Side-chain swaps in a minibinder against a DUF4468 protein

The target was a DUF4468 domain-containing protein from Flavobacteriaceae.

Target sequence: MSKKITNFVPACWQAGNVGYRPLKTAHIHGNIVRNMRNELKTILFLLLSFVFTNANATGQYPDKIIIDGKEYSIRNNPLEPFFEKYPDRKPKTNIMSSALHRGYIATFTLIDKKLYLTDIKINAEKKDSEKKWKAEMTSVFDKVFPGQNKVLMDLYNGILIVHLNLEVSFKDRNRLLIEFQNGTEQERRTYDNEKYEVFMDEQFELYKNTEEYKSEFLELMKDEEDDDEYFENKQEKEKFTENLIRRYTPNFTSKFID

Starting binder, 80 residues: MRLLRRFYRFLRENPPEKESVVEVPVPGVVIIIHYPNGDVFVDIKINMDLISPEEQLEERLEEAVREAKEKVLEAVRRSQ

The two are predicted to dock like this:
Amino acid sequence: MSKKITNFVPACWQAGNVGYRPLKTAHIHGNIVRNMRNELKTILFLLLSFVFTNANATGQYPDKIIIDGKEYSIRNNPLEPFFEKYPDRKPKTNIMSSALHRGYIATFTLIDKKLYLTDIKINAEKKDSEKKWKAEMTSVFDKVFPGQNKVLMDLYNGILIVHLNLEVSFKDRNRLLIEFQNGTEQERRTYDNEKYEVFMDEQFELYKNTEEYKSEFLELMKDEEDDDEYFENKQEKEKFTENLIRRYTPNFTSKFID
Amino acid sequence: MRLLRRFYRFLRENPPEKESVVEVPVPGVVIIIHYPNGDVFVDIKINMDLISPEEQLEERLEEAVREAKEKVLEAVRRSQ
């Protein structure tokens, strides 16, 4: 059954969605607070429920890119490969967010065809008035990268997807696609939504042939207690799982193929 | 789990007309509801420093969802 959300998902909230994975294969690192096993299990279960249970699943706040002095939202998370390689460098926050599984919002700046990280923000507690708190996105760039004012994303390979006109609906949005190799721009193209969707389908077919996709698909296809509440048969679950991976894997585009 | 699914169904069936952030603070939990372009985007934040070992996170979420429903219904009534 086609979901209304796939046709009306707002660009500013859908770009940059990080691929959420079940607890069994989760890249949940050991930097979670000790002695909170039941609360951790509940939080992860709630996040899992968001991913698997409806077309209205919460999107993720996007990362940003500055190009020629203008800020845009991106679909991708170019800083994730760095944190996969150096997990201890990932900033910590005591505020969990269902819409920010990666834990941060990164701002990149494109300078002379090189992709630089120029800011990274996390949710931090702010006492709004005497007894109330709220979350405020707070820069921690200087803590993660002391003594630097920009960091080249030399571990990033892929096609970055930039949303050019956030004020229009997702279906009407133009996308700037930039191919990077070791953080250096190789080629760029601008697609309307129709051409963009064809491109994404082609890139996803290539991604489906990778071991990363196959492993993630098999893990998500494992039997769950409530599968018969949501799926009439295995084929329906397979199609749902495929669409889920396509929607929520932020870094599956690799290079232009013509 | 079922509480959050029912809450999202409630929001879809009762969409507020205002495209704005609605904050529903409950100790340790904040639910932010965004209404960009008629879509509903929900952000549930949990402050782990304010979660007591003796308090039930699920009970706090139930309270927060109830407060959020009341605020949504109030906003819908005002728009009519």

The site centred on the target's I95–S97 strand, with Y61, N123 and W133 nearby, and extended to a hydrophobic helix around L47 and an acidic stretch around D227. All structures and binding effects described here were computed rather than measured. Each step was compared with the parent sequence, the best design up to that point.

Step 1. H34I scored far below the parent sequence. On the binder's second strand, H34 had hydrogen-bonded to target Y61, which an isoleucine side chain cannot do. The variant could not be placed reliably on the target, leaving that explanation tentative.

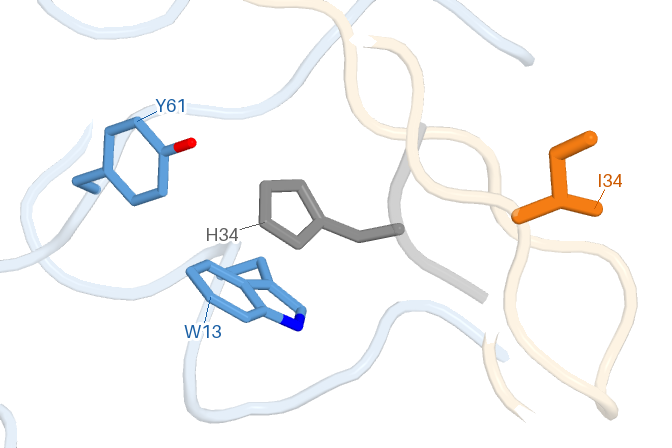
H34I overlaid on the parent's pose near target W13 and Y61, with the old side chain gray, the new one orange and target residues blue. In every panel, a dashed line is a polar contact in that particular model; the text counts only contacts that most of the models share.

Step 2. N47F+D49G+Q80R brought a large predicted loss. Binder N47 had rested against target I95 and W133 and hydrogen-bonded to E125, while binder D49 bonded to target N94. Removing these polar groups may have mattered more than changing Q80, which had no stable contact, but no dependable complex emerged.

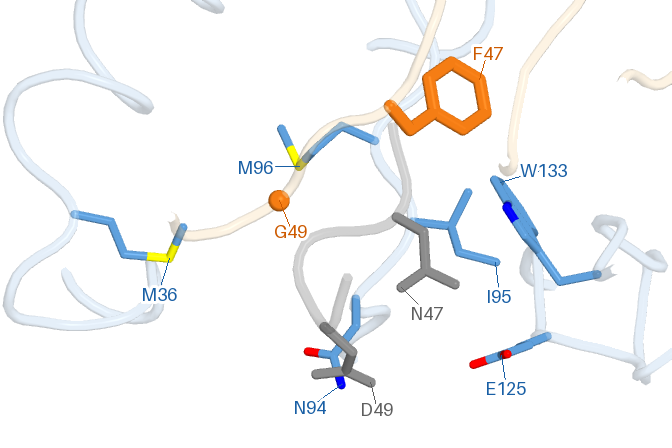
N47F+D49G overlaid on the parent's pose near target N94, I95, E125 and W133.

Step 3. R2T+P53R+L61F was predicted to be neutral and was not kept. From the binder's second helix, F61 reached target I43, L44 and L47. The binder shifted and gave up some packing against target I95 and M36, perhaps cancelling the new hydrophobic contact.

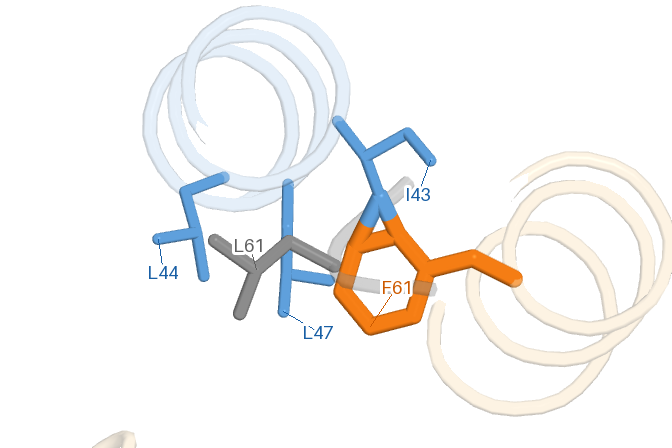
L61F in the variant's pose beside target I43, L44 and L47.

Step 4. Y8I+V42G+M48I was expected to hurt greatly. Binder M48 had lain against target M36, N94 and M96, whereas binder Y8 and V42 only grazed the surface. Branched isoleucine might fit poorly there, and glycine might loosen the third strand, but without a trustworthy pose the cause stayed open.

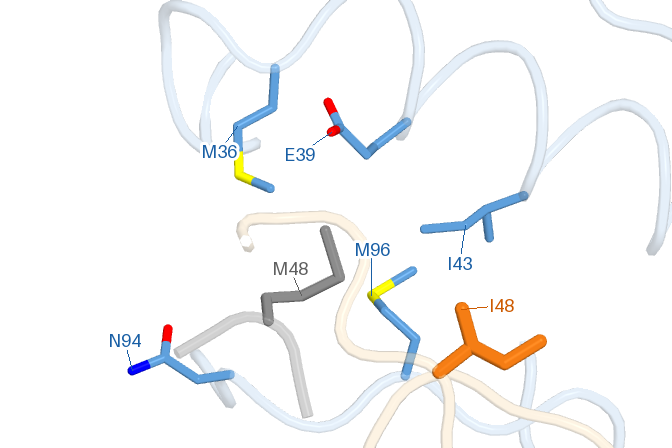
M48I overlaid on the parent's pose near target M36, N94 and M96.

Step 5. V30W+D39E+K45D gave a predicted gain and became the parent sequence. The larger W30 covered target A135 as well as W133, E39 met target Q14, and D45 hydrogen-bonded to target S97 and N123. No single swap could take the credit. The binder also shifted, losing the bond from H34 to target Y61, so that bond appeared dispensable here.

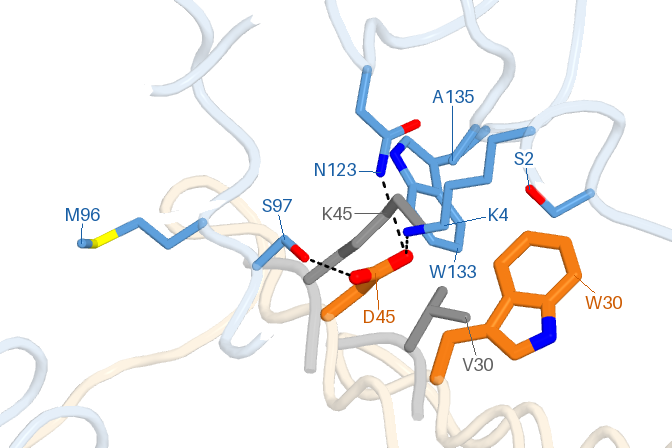
V30W+K45D beside target S97, N123, W133 and A135.

Step 6. E23L+N47Y was predicted to be strongly deleterious. Binder E23 had touched target M1, and N47 had sat against target I95 and W133. As in step 2, an aromatic residue at 47 came with an uncertain placement, suggesting limited room, although neither step isolated it.

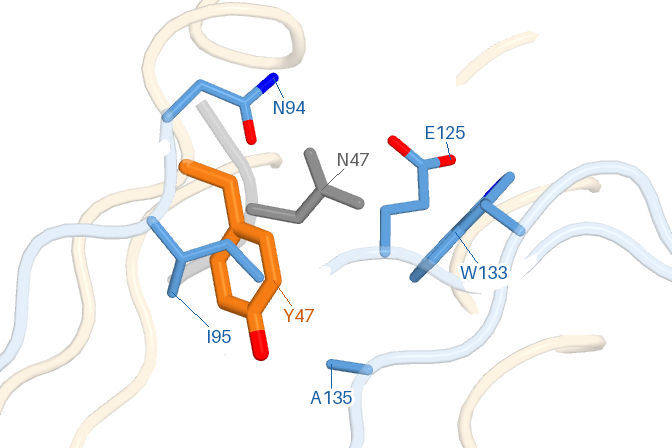
N47Y near target I95, E125 and W133.

Step 7. E39R+I44V+L61E scored far below the parent sequence. The swaps reversed a charge beside target Q14, shortened the residue whose backbone paired with target S98, and put an acid near target L46. Any could have contributed, and the variant had no reliable pose to inspect.

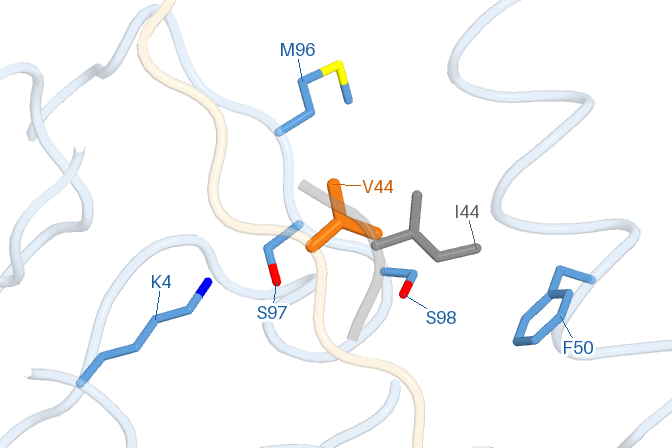
I44V overlaid on the parent's pose near target F50, M96 and S98.

Step 8. P53S was predicted to be beneficial and was carried forward. The serine only brushed target L40, but the binder moved: R2 met target E225 and D226, and R5 formed a salt bridge with target D227, while D45 let go of target I95 and N123. Removing a rigid proline may have freed the loop to allow this adjustment.

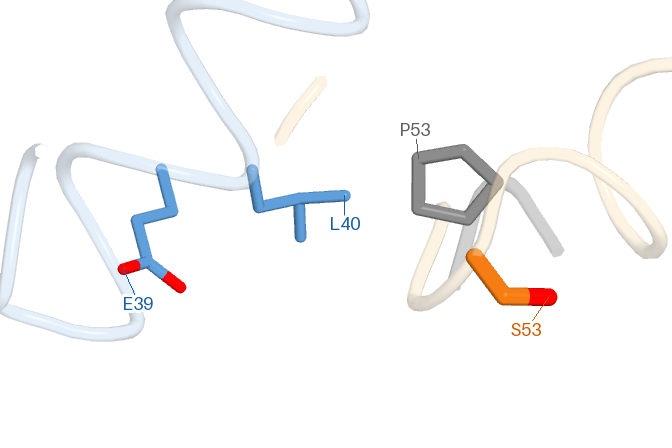
P53S near target E39 and L40.

Step 9. Y35F+D45K scored above the parent sequence and replaced it. The restored lysine lay along target S97 and W133 and hydrogen-bonded to N123, while binder P25, V26 and W30 gained contacts with target K132, W133 and A135, respectively. Binder position 35 had no lasting contact either way, making lysine's reach the likelier explanation, though it was not tested alone.

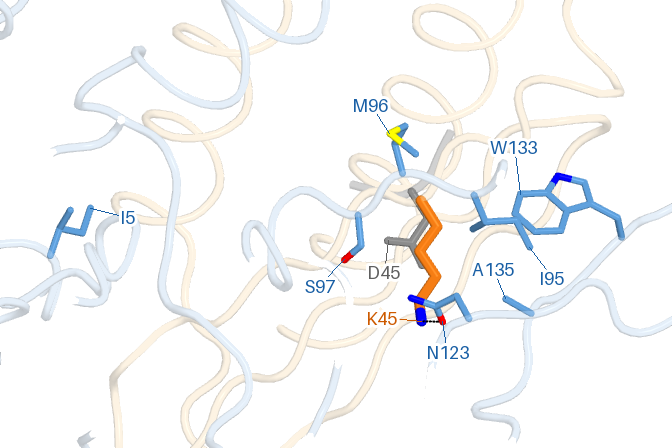
D45K beside target S97, N123 and W133.

Step 10. L57S produced a large predicted loss. Leucine on the binder's second helix had leaned on target L47, whereas serine held no contact and the binder sat differently. A small polar group probably could not maintain this hydrophobic junction between helices.

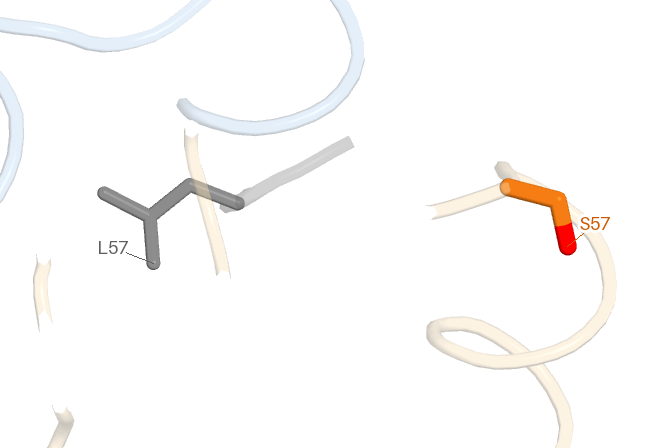
L57S in the variant's pose, with no target residue close enough to draw.

Step 11. R12W+E13F was predicted to be very harmful. These first-helix positions had scarcely engaged the target. Now W12 met target R75, H163 and F170, and F13 met target Q60 and Y61, in another binding arrangement. The added aromatics may have favored a competing, poorer fit.

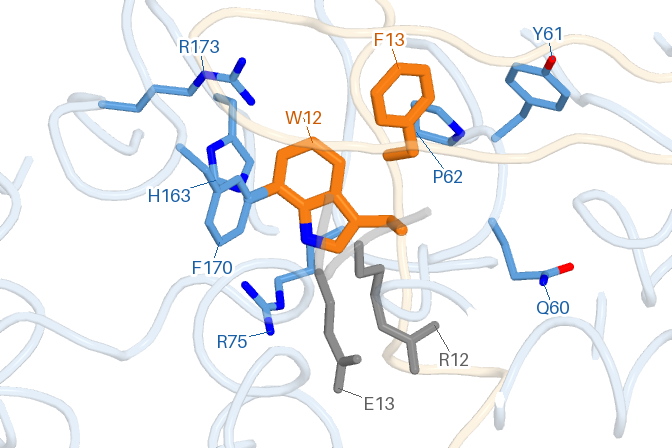
R12W+E13F in the variant's pose near target Q60, Y61, R75, H163 and F170.

Step 12. V40Y+K45W+L57Y scored far below the parent sequence. Y40 reached target N56 and A57, W45 spread onto target I95 and A135, and Y57 added target L44. However, the hydrogen bond to target N123 disappeared, as did packing by binder Y8, R9 and P25. The extra bulk apparently cost more than it supplied.

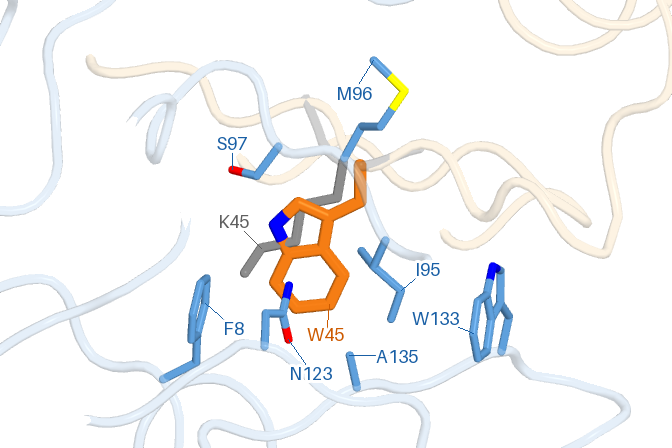
K45W beside target I95, S97, N123 and A135.

Step 13. E54N was predicted to be harmless but no better, so the parent sequence stayed. This second-helix residue moved from target I43 to T42. Binder L57 picked up target I43, perhaps compensating, while K45 slipped off target W133. The negative charge at 54 seemed unnecessary.

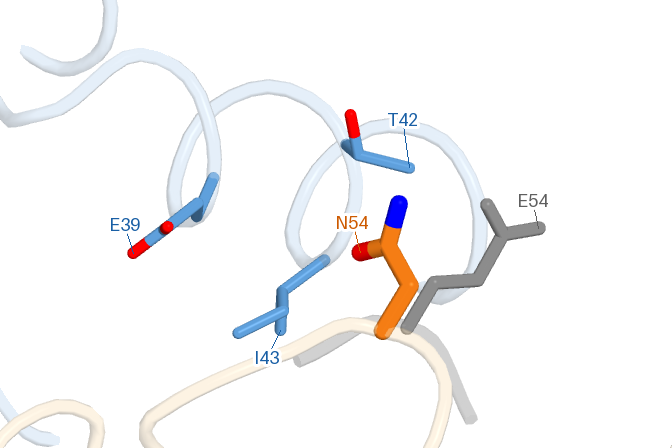
E54N near target E39, T42 and I43.

Step 14. K45Y was expected to hurt substantially. Tyrosine still touched target S97 and W133 but lacked the bond to N123, and binder Y8, P25 and W30 each lost packing. Together with step 12, this suggested that a ring here disturbs the wider interface. The missing bond was probably only part of the cause, since step 8 had lost it too.

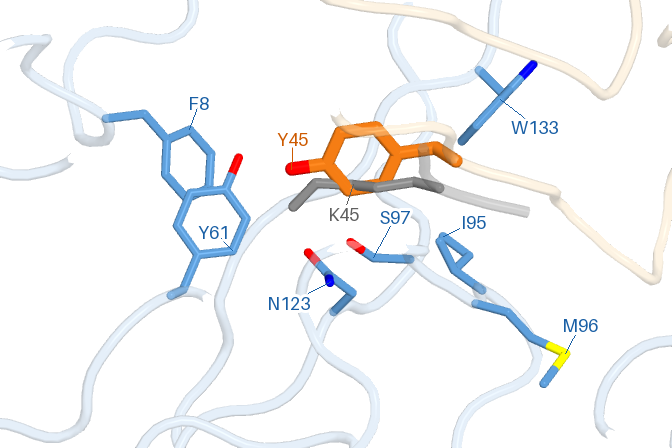
K45Y beside target S97, N123 and W133.

Step 15. E13R+I51K led to a large predicted loss. Binder E13 had no persistent partner, and I51 only skimmed target L40. Neither replacement engaged the target, and the binder adopted a different pose. The local contacts did not explain the result.

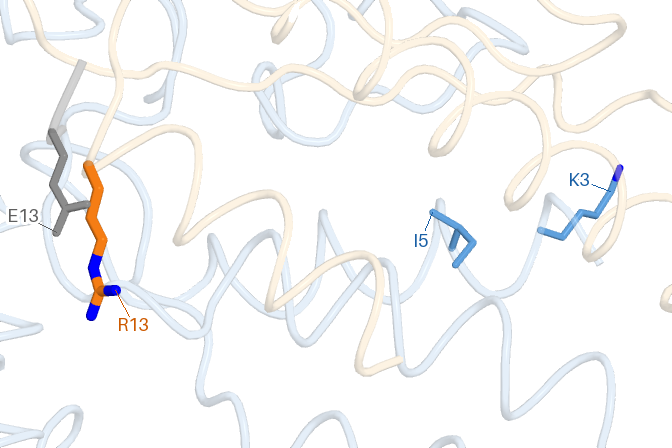
E13R near target K3 and I5.

Step 16. D43E+L57F was predicted to be deleterious. E43 kept aspartate's hydrogen bonds to target Y61 and S97, while F57 lay against target L44 instead of L47. Binder P25 and V26 lost their hold on target K132 and W133, suggesting that even conservative enlargements can disturb contacts elsewhere.

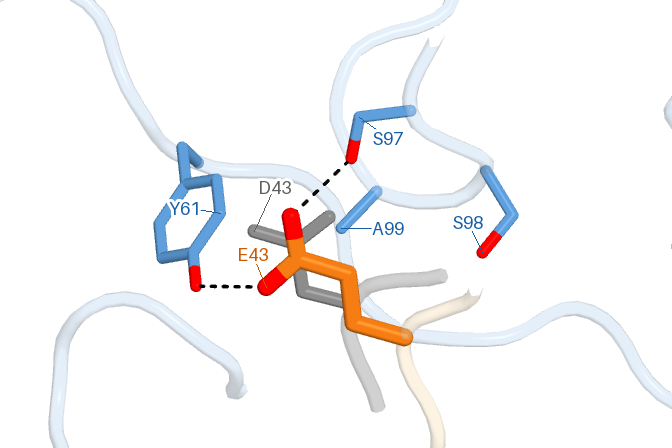
D43E beside target Y61, S97 and A99.

Step 17. M1G+R5M+F41V scored below the parent sequence. Glycine gave up packing on target L47 and F50, and methionine could not keep R5's salt bridges to target D226 and D227. Valine fell short of target G59, Q60, Y61 and A99, which F41 had covered. Each was a plausible contributor.

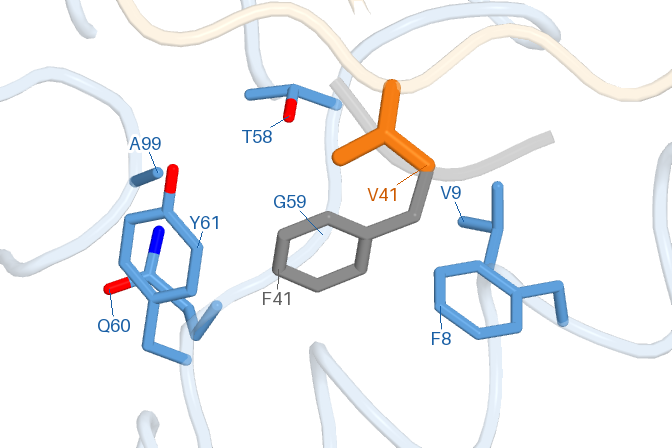
F41V near target T58, G59, Q60, Y61 and A99.

Step 18. R12V+E13W+E54D was predicted to be strongly harmful. The binder docked differently, with V12 on target P62 and R75 and the W13 backbone paired with target Q60, while position 54 left target I43. The resemblance to step 11 cast suspicion on an aromatic residue at 13, without isolating it.

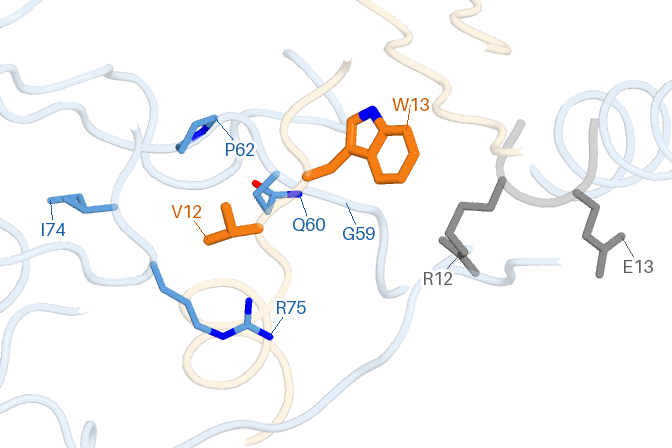
R12V+E13W in the variant's pose near target Q60, P62 and R75.

The best design came from step 9. It carried V30W+Y35F+D39E+P53S and scored far above the start, with a confidently predicted interface.

Final sequence: MRLLRRFYRFLRENPPEKESVVEVPVPGVWIIIHFPNGEVFVDIKINMDLISSEEQLEERLEEAVREAKEKVLEAVRRSQ

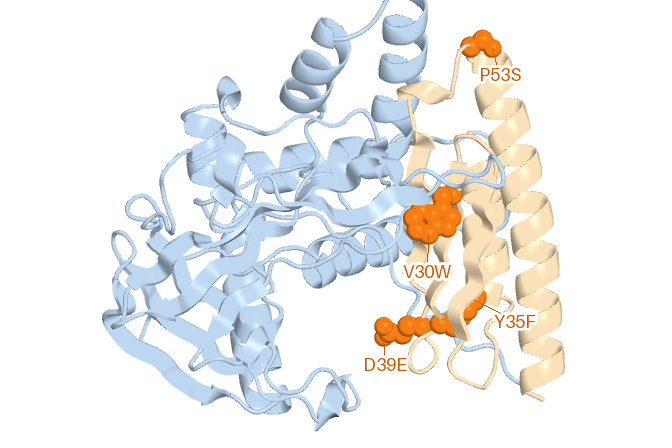
The final complex, with the target pale blue, the binder pale orange and side chains that differ from the start as orange spheres.

The predictions favored a binder whose third strand and following loop paired, through the backbones of I44, I46 and M48, with target S98, M96 and N94. Along that strand, the preferred binder had an aromatic F41 and a short acidic D43 against target Y61, a slender K45 reaching target N123, and a compact N47 beside target I95. Around this core, it placed a broad W30 against target W133, a leucine at 57 against target L47, and first-helix arginines against target D226, D227 and E229. Serine was preferred to proline at binder position 53.

Single swaps argued most directly against tyrosine at binder position 45, serine at 57 and, in the starting design, isoleucine at 34. Combined swaps argued more tentatively against aromatics at 13 or 47, and against added bulk that gained local packing while displacing contacts elsewhere.